Designing an antibody Fv against Cas2

The target is the CRISPR-associated endoribonuclease Cas2 from Chromatiaceae, or possibly one domain of it: MAFYLVCFDITEDRARYRVGAALLDYGTRVQRSVFEIEVPSGAELERLREAISQELAEDDDCRFYALCKTCRRRSTDTNGERVAYLPAAVLI

The starting Fv (heavy chain H: and light chain L:, each numbered sequentially; unprefixed residues are the target's): VH: EVQLQQSGPELVKPGASVKISCKASGYTFTVRRINWVKQSHGKSLEWIGDINLYTGGTSYNQKFKARATLTVDKSSSTAYMELRSLTSEDSAVYYCVKYIPRLGSNGDTVVWGTGTTVTVSS VL: DIVMTQSPASLAVSLGQRATISCRASKSESGYGKIVIHWYQQKPGQPPKLLIYLNSDLASGVPVRFSGSGSGTDFTLNIHPVEEEDVATYYCQHPTDEPYTFGSGTKLEIK

Co-folded model of the target and the binder:
């Protein structure tokens, strides 16, 4: 499992909506174009990146920032509340 | 092809609770988000909330937040919606729904569950 | 919340003619950008079925006699020519920002 902060700049409404919906399958939208996701494998990540790249126009951009465990633990919002956190889906 | 099979009809008394299941088949359970929608007879559709079956994260329509609980059993690929403190206004068909974007092509789909009729009788 | 106002509530159309269904959003933008809409068809006793997504794209297996158009706050579903199998209720939905909201439905009948 690897955690990513994903942010994009996509101008076309159709593409922006579809990319956002795909990212929501892996995590949570935390700002307008910013998502916190967890990806189960490197193969799944590569498939996701490739699929997103096919939606991007030449001036569009989508960035995946890998966050290590330590960096996530230190991450907060302006109120000091913890961010970069996804609860486990097991045993609900 | 993705399919969403829901539990059968429920007849319940006012004040009781109901728990509806939605079992997914036809794709891996590891990454998905399921929405729940209410359709009252003679009324429009209302979004209740959604759950991410991988992360357990939920979002709720404020109208339902006090009485609805969305949960998941990842091992069985099954989502659940519990609705508490039922009144006659809760008599409806309830659907689980999944939007599937097909990035890089055409042919996005929306899969609707089979529907679960809940009847609240006094 | 974005309110979706759908008209007419019911519509009777002769076979082979055009049916036009309107959907108006209370805003043209959400917190996540300009809104898009989906159209659903629901036949009695069945779940809804996706007809048109992202304003104008046909869902798989949907005949070309269905078309969607519009942007901003005004959206339209057209059916031309209308056939017997089109008897159903049609709903628009805005899926862009929570809470996701639906129009009240348009019941299409053959006269």

All structures and binding effects here are predictions rather than measurements, and they may be mistaken.

Variant 1. Is the H:Ser105Thr, H:Asp108Ile variant worth pursuing for binding? Result: No, it is predicted to bind worse than the starting design, which remains the reference. Both CDR-H3 residues originally engage Arg18, H:Ser105 through a backbone hydrogen bond and H:Asp108 through a salt bridge. Threonine makes no lasting contact, and isoleucine lies against Tyr17 instead. H:Asn106 picks up a hydrogen bond to Arg18, but this probably cannot replace a charged partner.

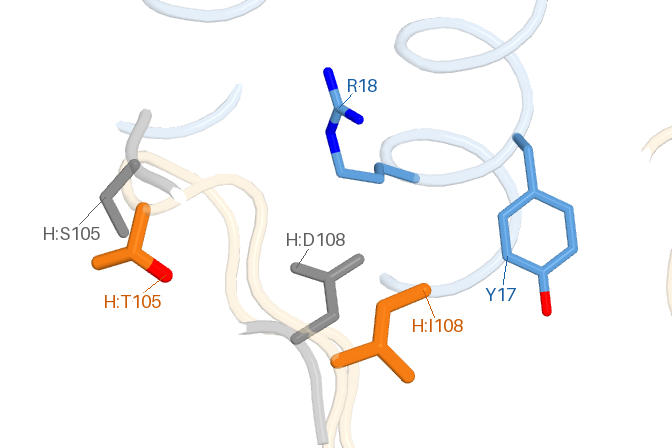
H:Asp108Ile and H:Ser105Thr near Tyr17 and Arg18, with old side chains gray, new ones orange and target residues blue. Dashes in these pictures mark polar contacts in a single prediction; the discussion ignores those that don't recur across predictions.

Variant 2. Does the H:Asn52Val, L:Lys34Phe variant gain or lose affinity for the target? Result: It gains predicted affinity and becomes the reference. In CDR-H2, valine trades a hydrogen bond to the Leu24 backbone for contact with the Tyr26 ring. In CDR-L1, phenylalanine touches Asp13 as lysine did and also reaches Tyr17. Both add nonpolar surface against a target tyrosine, a plausible source of the gain, though their shares cannot be separated.

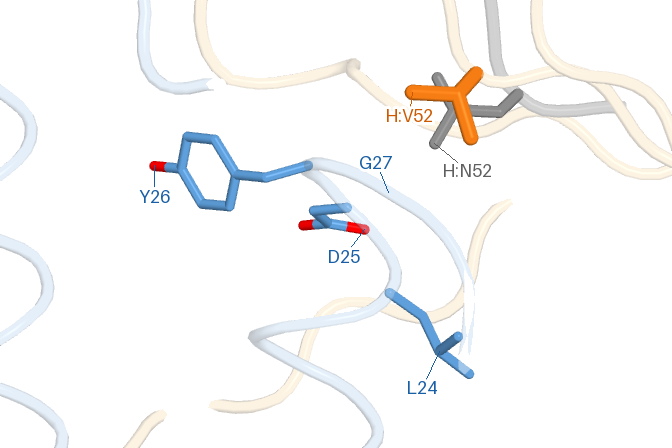
H:Asn52Val beside Leu24, Asp25, Tyr26 and Gly27.

Variant 3. Is binding to the target worse or better with H:Thr55Gly and L:Leu54Val? Result: Better, by prediction, and both substitutions are carried forward. H:Thr55 in CDR-H2 rests against Glu38, whereas glycine only grazes Glu38 and Ala89. In CDR-L2, valine meets the same helical residues as leucine: Arg14, Tyr17 and Arg18. H:Leu103 newly reaches Val19, and L:Asp57 adds packing against Arg14. Smaller side chains may let the Fv settle more snugly on this helix.

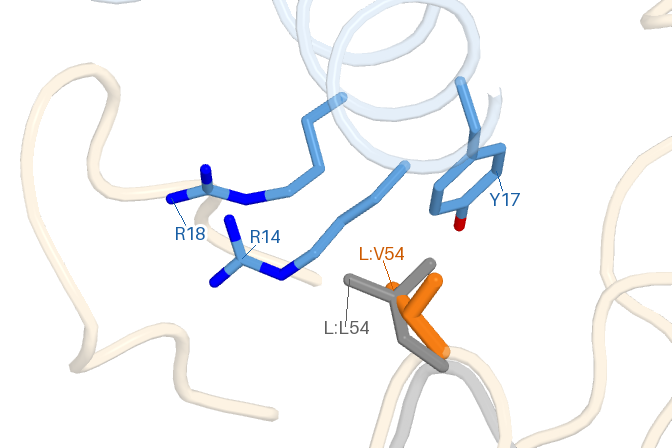
L:Leu54Val with Arg14, Tyr17 and Arg18.

Variant 4. Could H:Arg33Val and L:Phe34Pro weaken the interaction with the target? Result: Yes, they are expected to weaken it greatly, and the reference stands. H:Arg33 in CDR-H1 lies along Leu24 and hydrogen-bonds to the backbone of Leu24 and Gly27. Valine cannot donate those bonds and merely touches Asp25. Proline keeps the Asp13 contact but loses Tyr17. Each chain gives up an apparent anchor, which may explain the size of the drop.

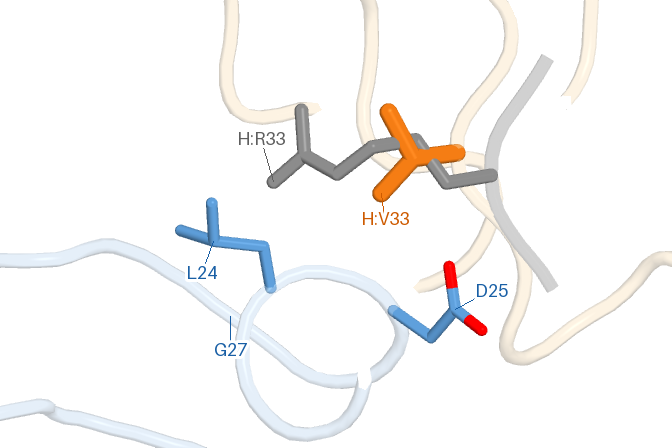
H:Arg33Val near Leu24, Asp25 and Gly27.

Variant 5. Does pairing H:Ser105Asp with L:Glu29Arg help or hurt? Result: Neither; predicted binding is about the same, so the reference is kept. Aspartate preserves the backbone hydrogen bond to Arg18, which needs no particular side chain. In CDR-L1, arginine gives up the salt bridge from L:Glu29 to Arg32 and finds no stable partner. That bridge may be worth little, or the other substitution may offset its loss.

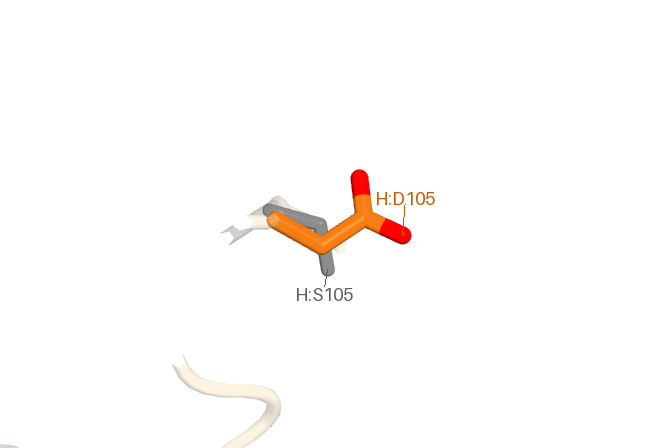
H:Ser105Asp, with no target residue near enough to be drawn.

Variant 6. Is the H:Arg33Glu, H:Gly104Phe variant worth pursuing for binding? Result: No, its computed binding is far worse, and it is set aside. Glutamate loses the arginine's hydrogen bonds to Leu24 and Gly27 and puts a negative charge near Asp25. In CDR-H3, phenylalanine touches Ala22, but the glycine's backbone bond to Glu55 disappears. H:Arg102 now pairs with Glu55 while sitting close to the like-charged Arg18. Repulsion and a disturbed loop probably both contribute.

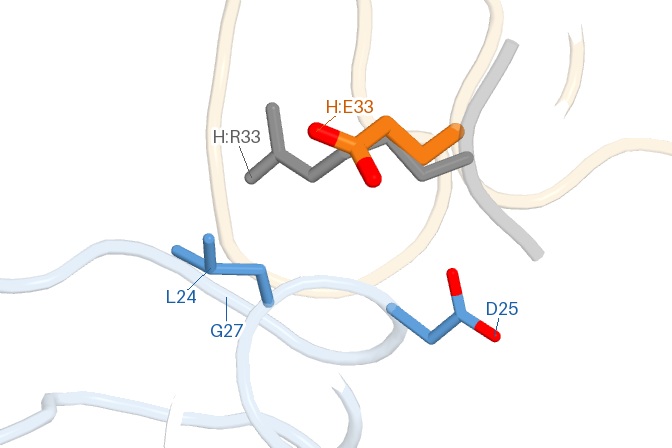
H:Arg33Glu near Leu24, Asp25 and Gly27.

Variant 7. Does the H:Pro101Val, H:Arg102Ile variant gain or lose affinity? Result: Neither; modelled affinity is roughly unchanged, and the reference stays. In CDR-H3, valine contacts Arg18 where proline covered Ala21 and Ala22, and H:Tyr99 slips off Tyr17 and Ala21. Isoleucine retains the backbone hydrogen bond to Arg18, suggesting that position H:102 does not need its arginine side chain.

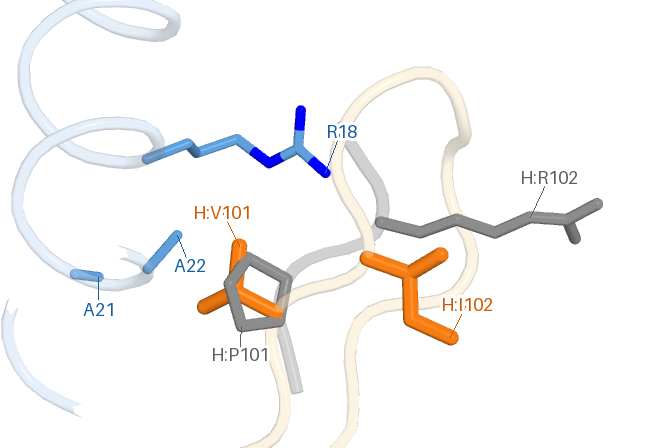
H:Pro101Val and H:Arg102Ile with Arg18, Ala21 and Ala22.

Variant 8. Is binding worse or better with H:Arg102Asp and L:Asp97Gly? Result: Better in the prediction, making this the new reference. Aspartate keeps the backbone bond to Arg18 and reverses the charge beside that arginine, which may help even without a salt bridge. Glycine in CDR-L3 gives up a salt bridge to Arg29. H:Ser105 gains a backbone bond to Arg14 and L:Phe34 reaches Arg16, while H:Val52 leaves Tyr26. These mixed changes do not show which substitution is responsible.

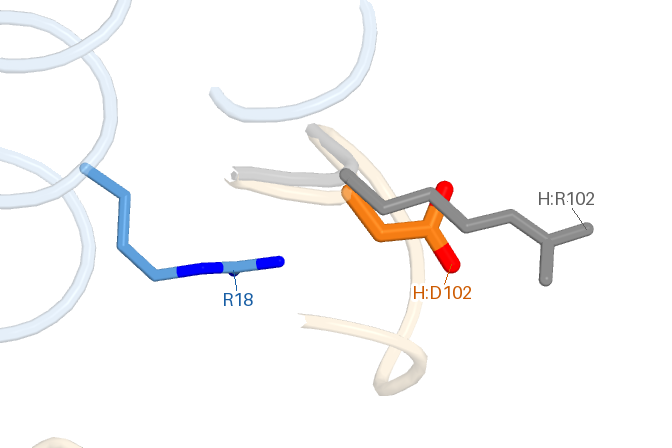
H:Arg102Asp beside Arg18.

Variant 9. Could H:Asn106Glu and L:Gly33Glu weaken the interaction? Result: Yes, a large loss is predicted, and neither is kept. H:Asn106 in CDR-H3 hydrogen-bonds to Arg14, which glutamate only brushes. L:Gly33 in CDR-L1 grazes Arg32, and its replacement makes no steady contact. Neighbours lose their hold too: H:Ser105 on Arg14, L:Glu29 on Arg32 and L:Tyr32 on Arg29. Adding acids near arginines seems to be of little use if it disturbs the loops.

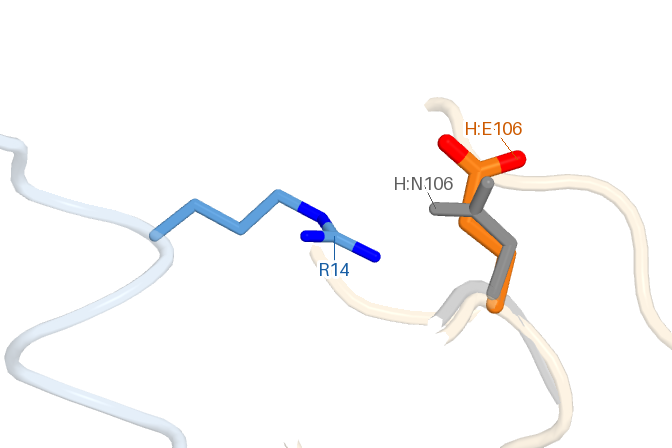
H:Asn106Glu beside Arg14.

Variant 10. Does combining H:Arg33Lys with L:Glu29Pro help or hurt? Result: It hurts predicted binding, so the reference holds. Lysine keeps the positive charge and the bond to the Leu24 backbone, and it touches Asp25, but it misses Gly27. Arginine's broad guanidinium group appears better suited to bridging these backbone sites. Proline loses the salt bridge to Arg32, a loss tolerated in variant 5, though it might also constrain CDR-L1.

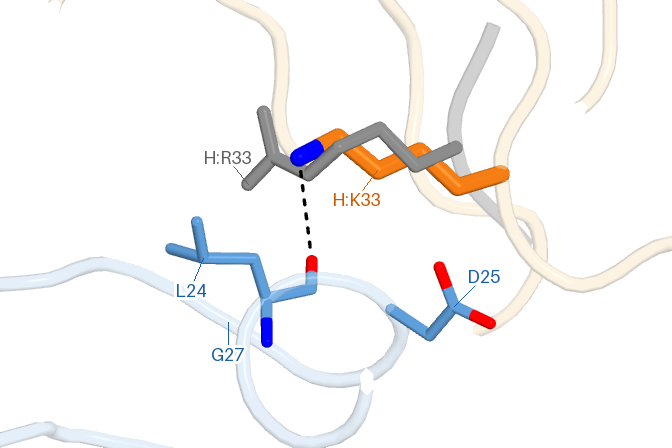
H:Arg33Lys near Leu24, Asp25 and Gly27.

Variant 11. Is the H:Tyr99Phe, L:Tyr32Arg variant worth pursuing for binding? Result: No, it is modelled to bind far worse and is dropped. H:Tyr99 in CDR-H3 sits against Tyr17 and Ala21, while phenylalanine, lacking the hydroxyl, only skims Tyr17 and Asp25. In CDR-L1, arginine abandons the tyrosine's contact with Arg29 for a salt bridge to Asp9. L:Phe34 also loses Tyr17. The new bridge apparently cannot repay the lost aromatic packing.

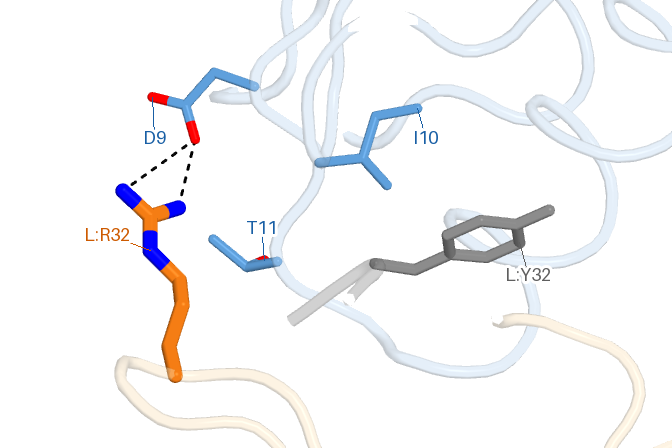
L:Tyr32Arg near Asp9, Ile10 and Thr11, with the old binder superimposed on the new pose.

Variant 12. Does the H:Arg32His, L:Phe34Leu variant gain or lose affinity? Result: It loses predicted affinity, leaving the reference in place. In CDR-H1, histidine still lies against Asp25 and Tyr26, but the arginine's salt bridge to Glu44 becomes a hydrogen bond. Leucine touches only Asp13, where phenylalanine also spans Arg16 and Tyr17. Either the lost charge or the reduced coverage could be to blame.

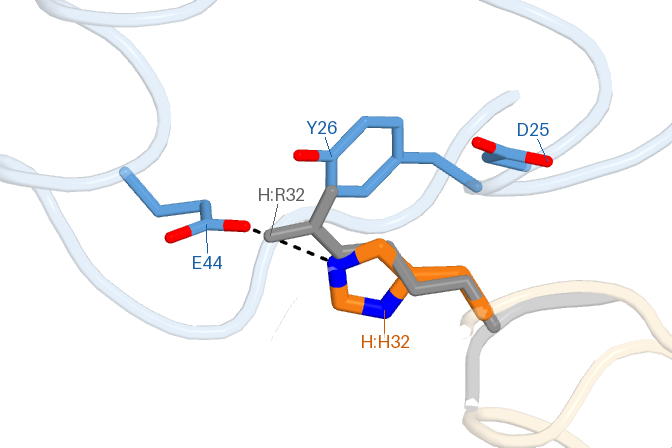
H:Arg32His with Asp25, Tyr26 and Glu44.

Variant 13. Is binding worse or better with H:Arg32Tyr and L:Val54Asn? Result: Far worse, as computed, and the reference is unchanged. Tyrosine, like histidine, keeps Asp25 and Tyr26 but offers Glu44 only a hydrogen bond. Asparagine hydrogen-bonds to Arg14 and loses valine's contact with Tyr17, while H:Ser105 and H:Asn106 both release Arg14. A polar residue here may displace existing bonds rather than add to them.

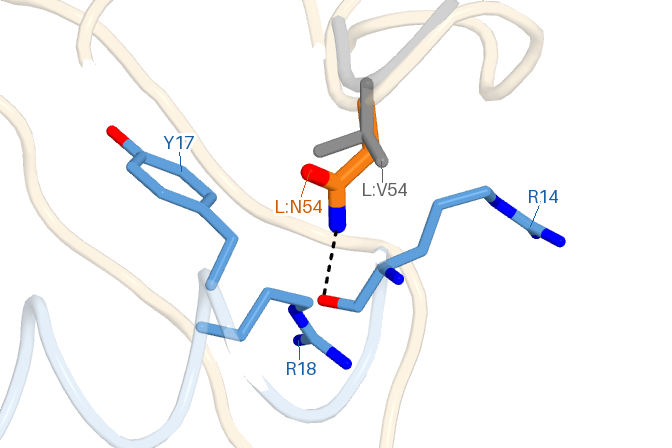
L:Val54Asn with Arg14, Tyr17 and Arg18.

Variant 14. Could L:Phe34Pro and L:Val54Leu weaken the interaction? Result: Yes, weaker binding is predicted, and both are discarded. Proline retains only Asp13, giving up Arg16 and Tyr17. Leucine, the starting residue, meets Arg14, Tyr17 and Arg18 just as valine does. L:His38 also loses its hydrogen bond and packing with Tyr17, so a looser hold on that tyrosine is a likely cause.

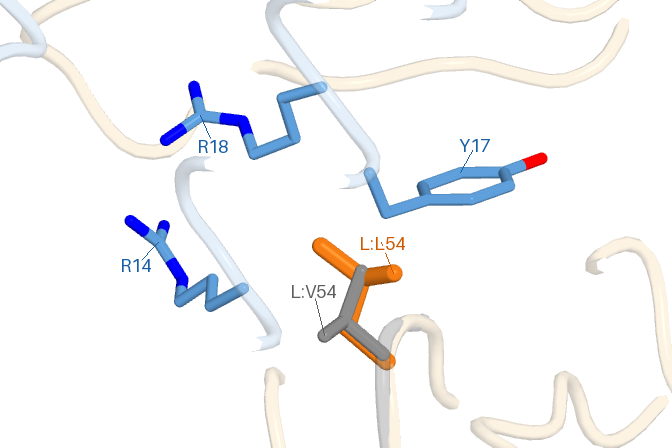
L:Val54Leu with Arg14, Tyr17 and Arg18.

Variant 15. Does pairing L:Tyr32Ile with L:Phe34Trp help or hurt? Result: It hurts modelled binding, and the reference remains. Isoleucine maintains the contact with Arg29. Tryptophan, despite its larger ring, touches only Arg16 and loses Asp13 and Tyr17, and the bridge from L:Glu29 to Arg32 also breaks. Position L:34 seems to depend on phenylalanine's shape rather than on aromatic bulk alone.

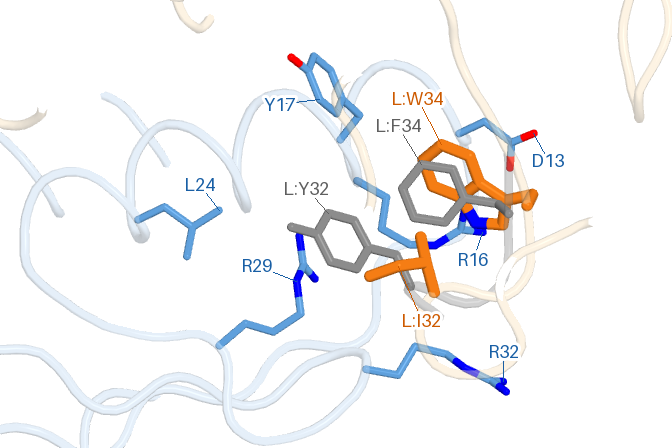
L:Phe34Trp and L:Tyr32Ile among Asp13, Arg16, Tyr17, Leu24, Arg29 and Arg32.

Variant 16. Is the L:Tyr32Phe, L:Val54Ile variant worth pursuing for binding? Result: No, it is expected to bind worse and is not adopted. Phenylalanine keeps Arg29 and adds Tyr17, and isoleucine meets the same residues as valine. Elsewhere, H:Val52 regains Tyr26 and H:Leu103 leaves Ala22. The contacts do not clearly explain the decline.

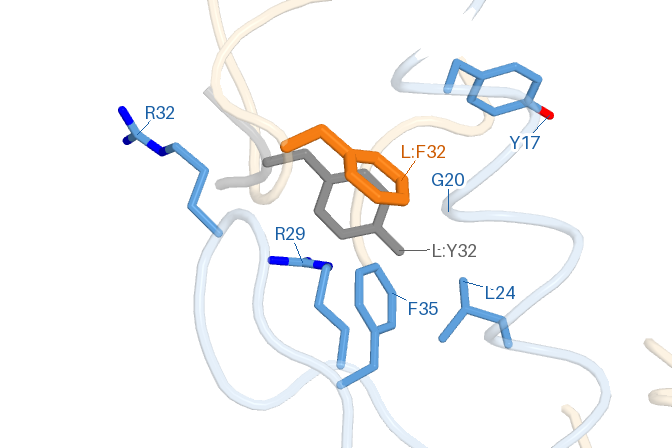
L:Tyr32Phe among Tyr17, Gly20, Leu24, Arg29, Arg32 and Phe35.

The best design overall is variant 8, which carries H:Asn52Val, H:Thr55Gly, H:Arg102Asp, L:Lys34Phe, L:Leu54Val and L:Asp97Gly. It is predicted to bind far better than the starting Fv, and its interface is modelled with confidence.

Its sequence is: VH: EVQLQQSGPELVKPGASVKISCKASGYTFTVRRINWVKQSHGKSLEWIGDIVLYGGGTSYNQKFKARATLTVDKSSSTAYMELRSLTSEDSAVYYCVKYIPDLGSNGDTVVWGTGTTVTVSS VL: DIVMTQSPASLAVSLGQRATISCRASKSESGYGFIVIHWYQQKPGQPPKLLIYVNSDLASGVPVRFSGSGSGTDFTLNIHPVEEEDVATYYCQHPTGEPYTFGSGTKLEIK

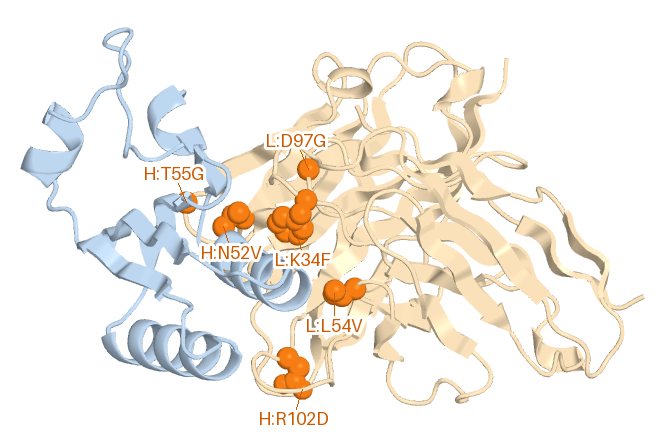
The whole final complex, with the target pale blue, the binder pale orange and side chains that differ from the start as orange spheres.

What does this target want from a binder? Since every variant pairs substitutions, preferences at single positions are inferences. The predictions favor a close fit to the helix bearing Arg14, Tyr17 and Arg18. Around Tyr17 they favor phenylalanine at L:34, a small nonpolar valine at L:54 and tyrosine at H:99, supported by L:His38. The arginines are met by acids, L:Asp57 for Arg14 and H:Asp108 for Arg18, and by hydrogen bonds from CDR-H3, where H:102 accepts aspartate. In that loop, H:Leu103 supplies nonpolar contact between target helices and H:Gly104 bonds to Glu55.

Around Asp25 and Glu44, the predictions favor positive side chains: H:Arg33 bonding to the Leu24 and Gly27 backbone, H:Lys98 pairing with Asp25, and H:Arg32 pairing with Glu44. They also favor keeping L:Tyr32 against Arg29, while the salt bridges from L:29 and L:97 look dispensable. They disfavor replacing either CDR-H1 arginine, putting an acid beside Asp25, using a larger or polar residue at L:54, exchanging L:Phe34, and placing bulky or charged side chains at H:Gly104, H:Asn106 or L:Gly33.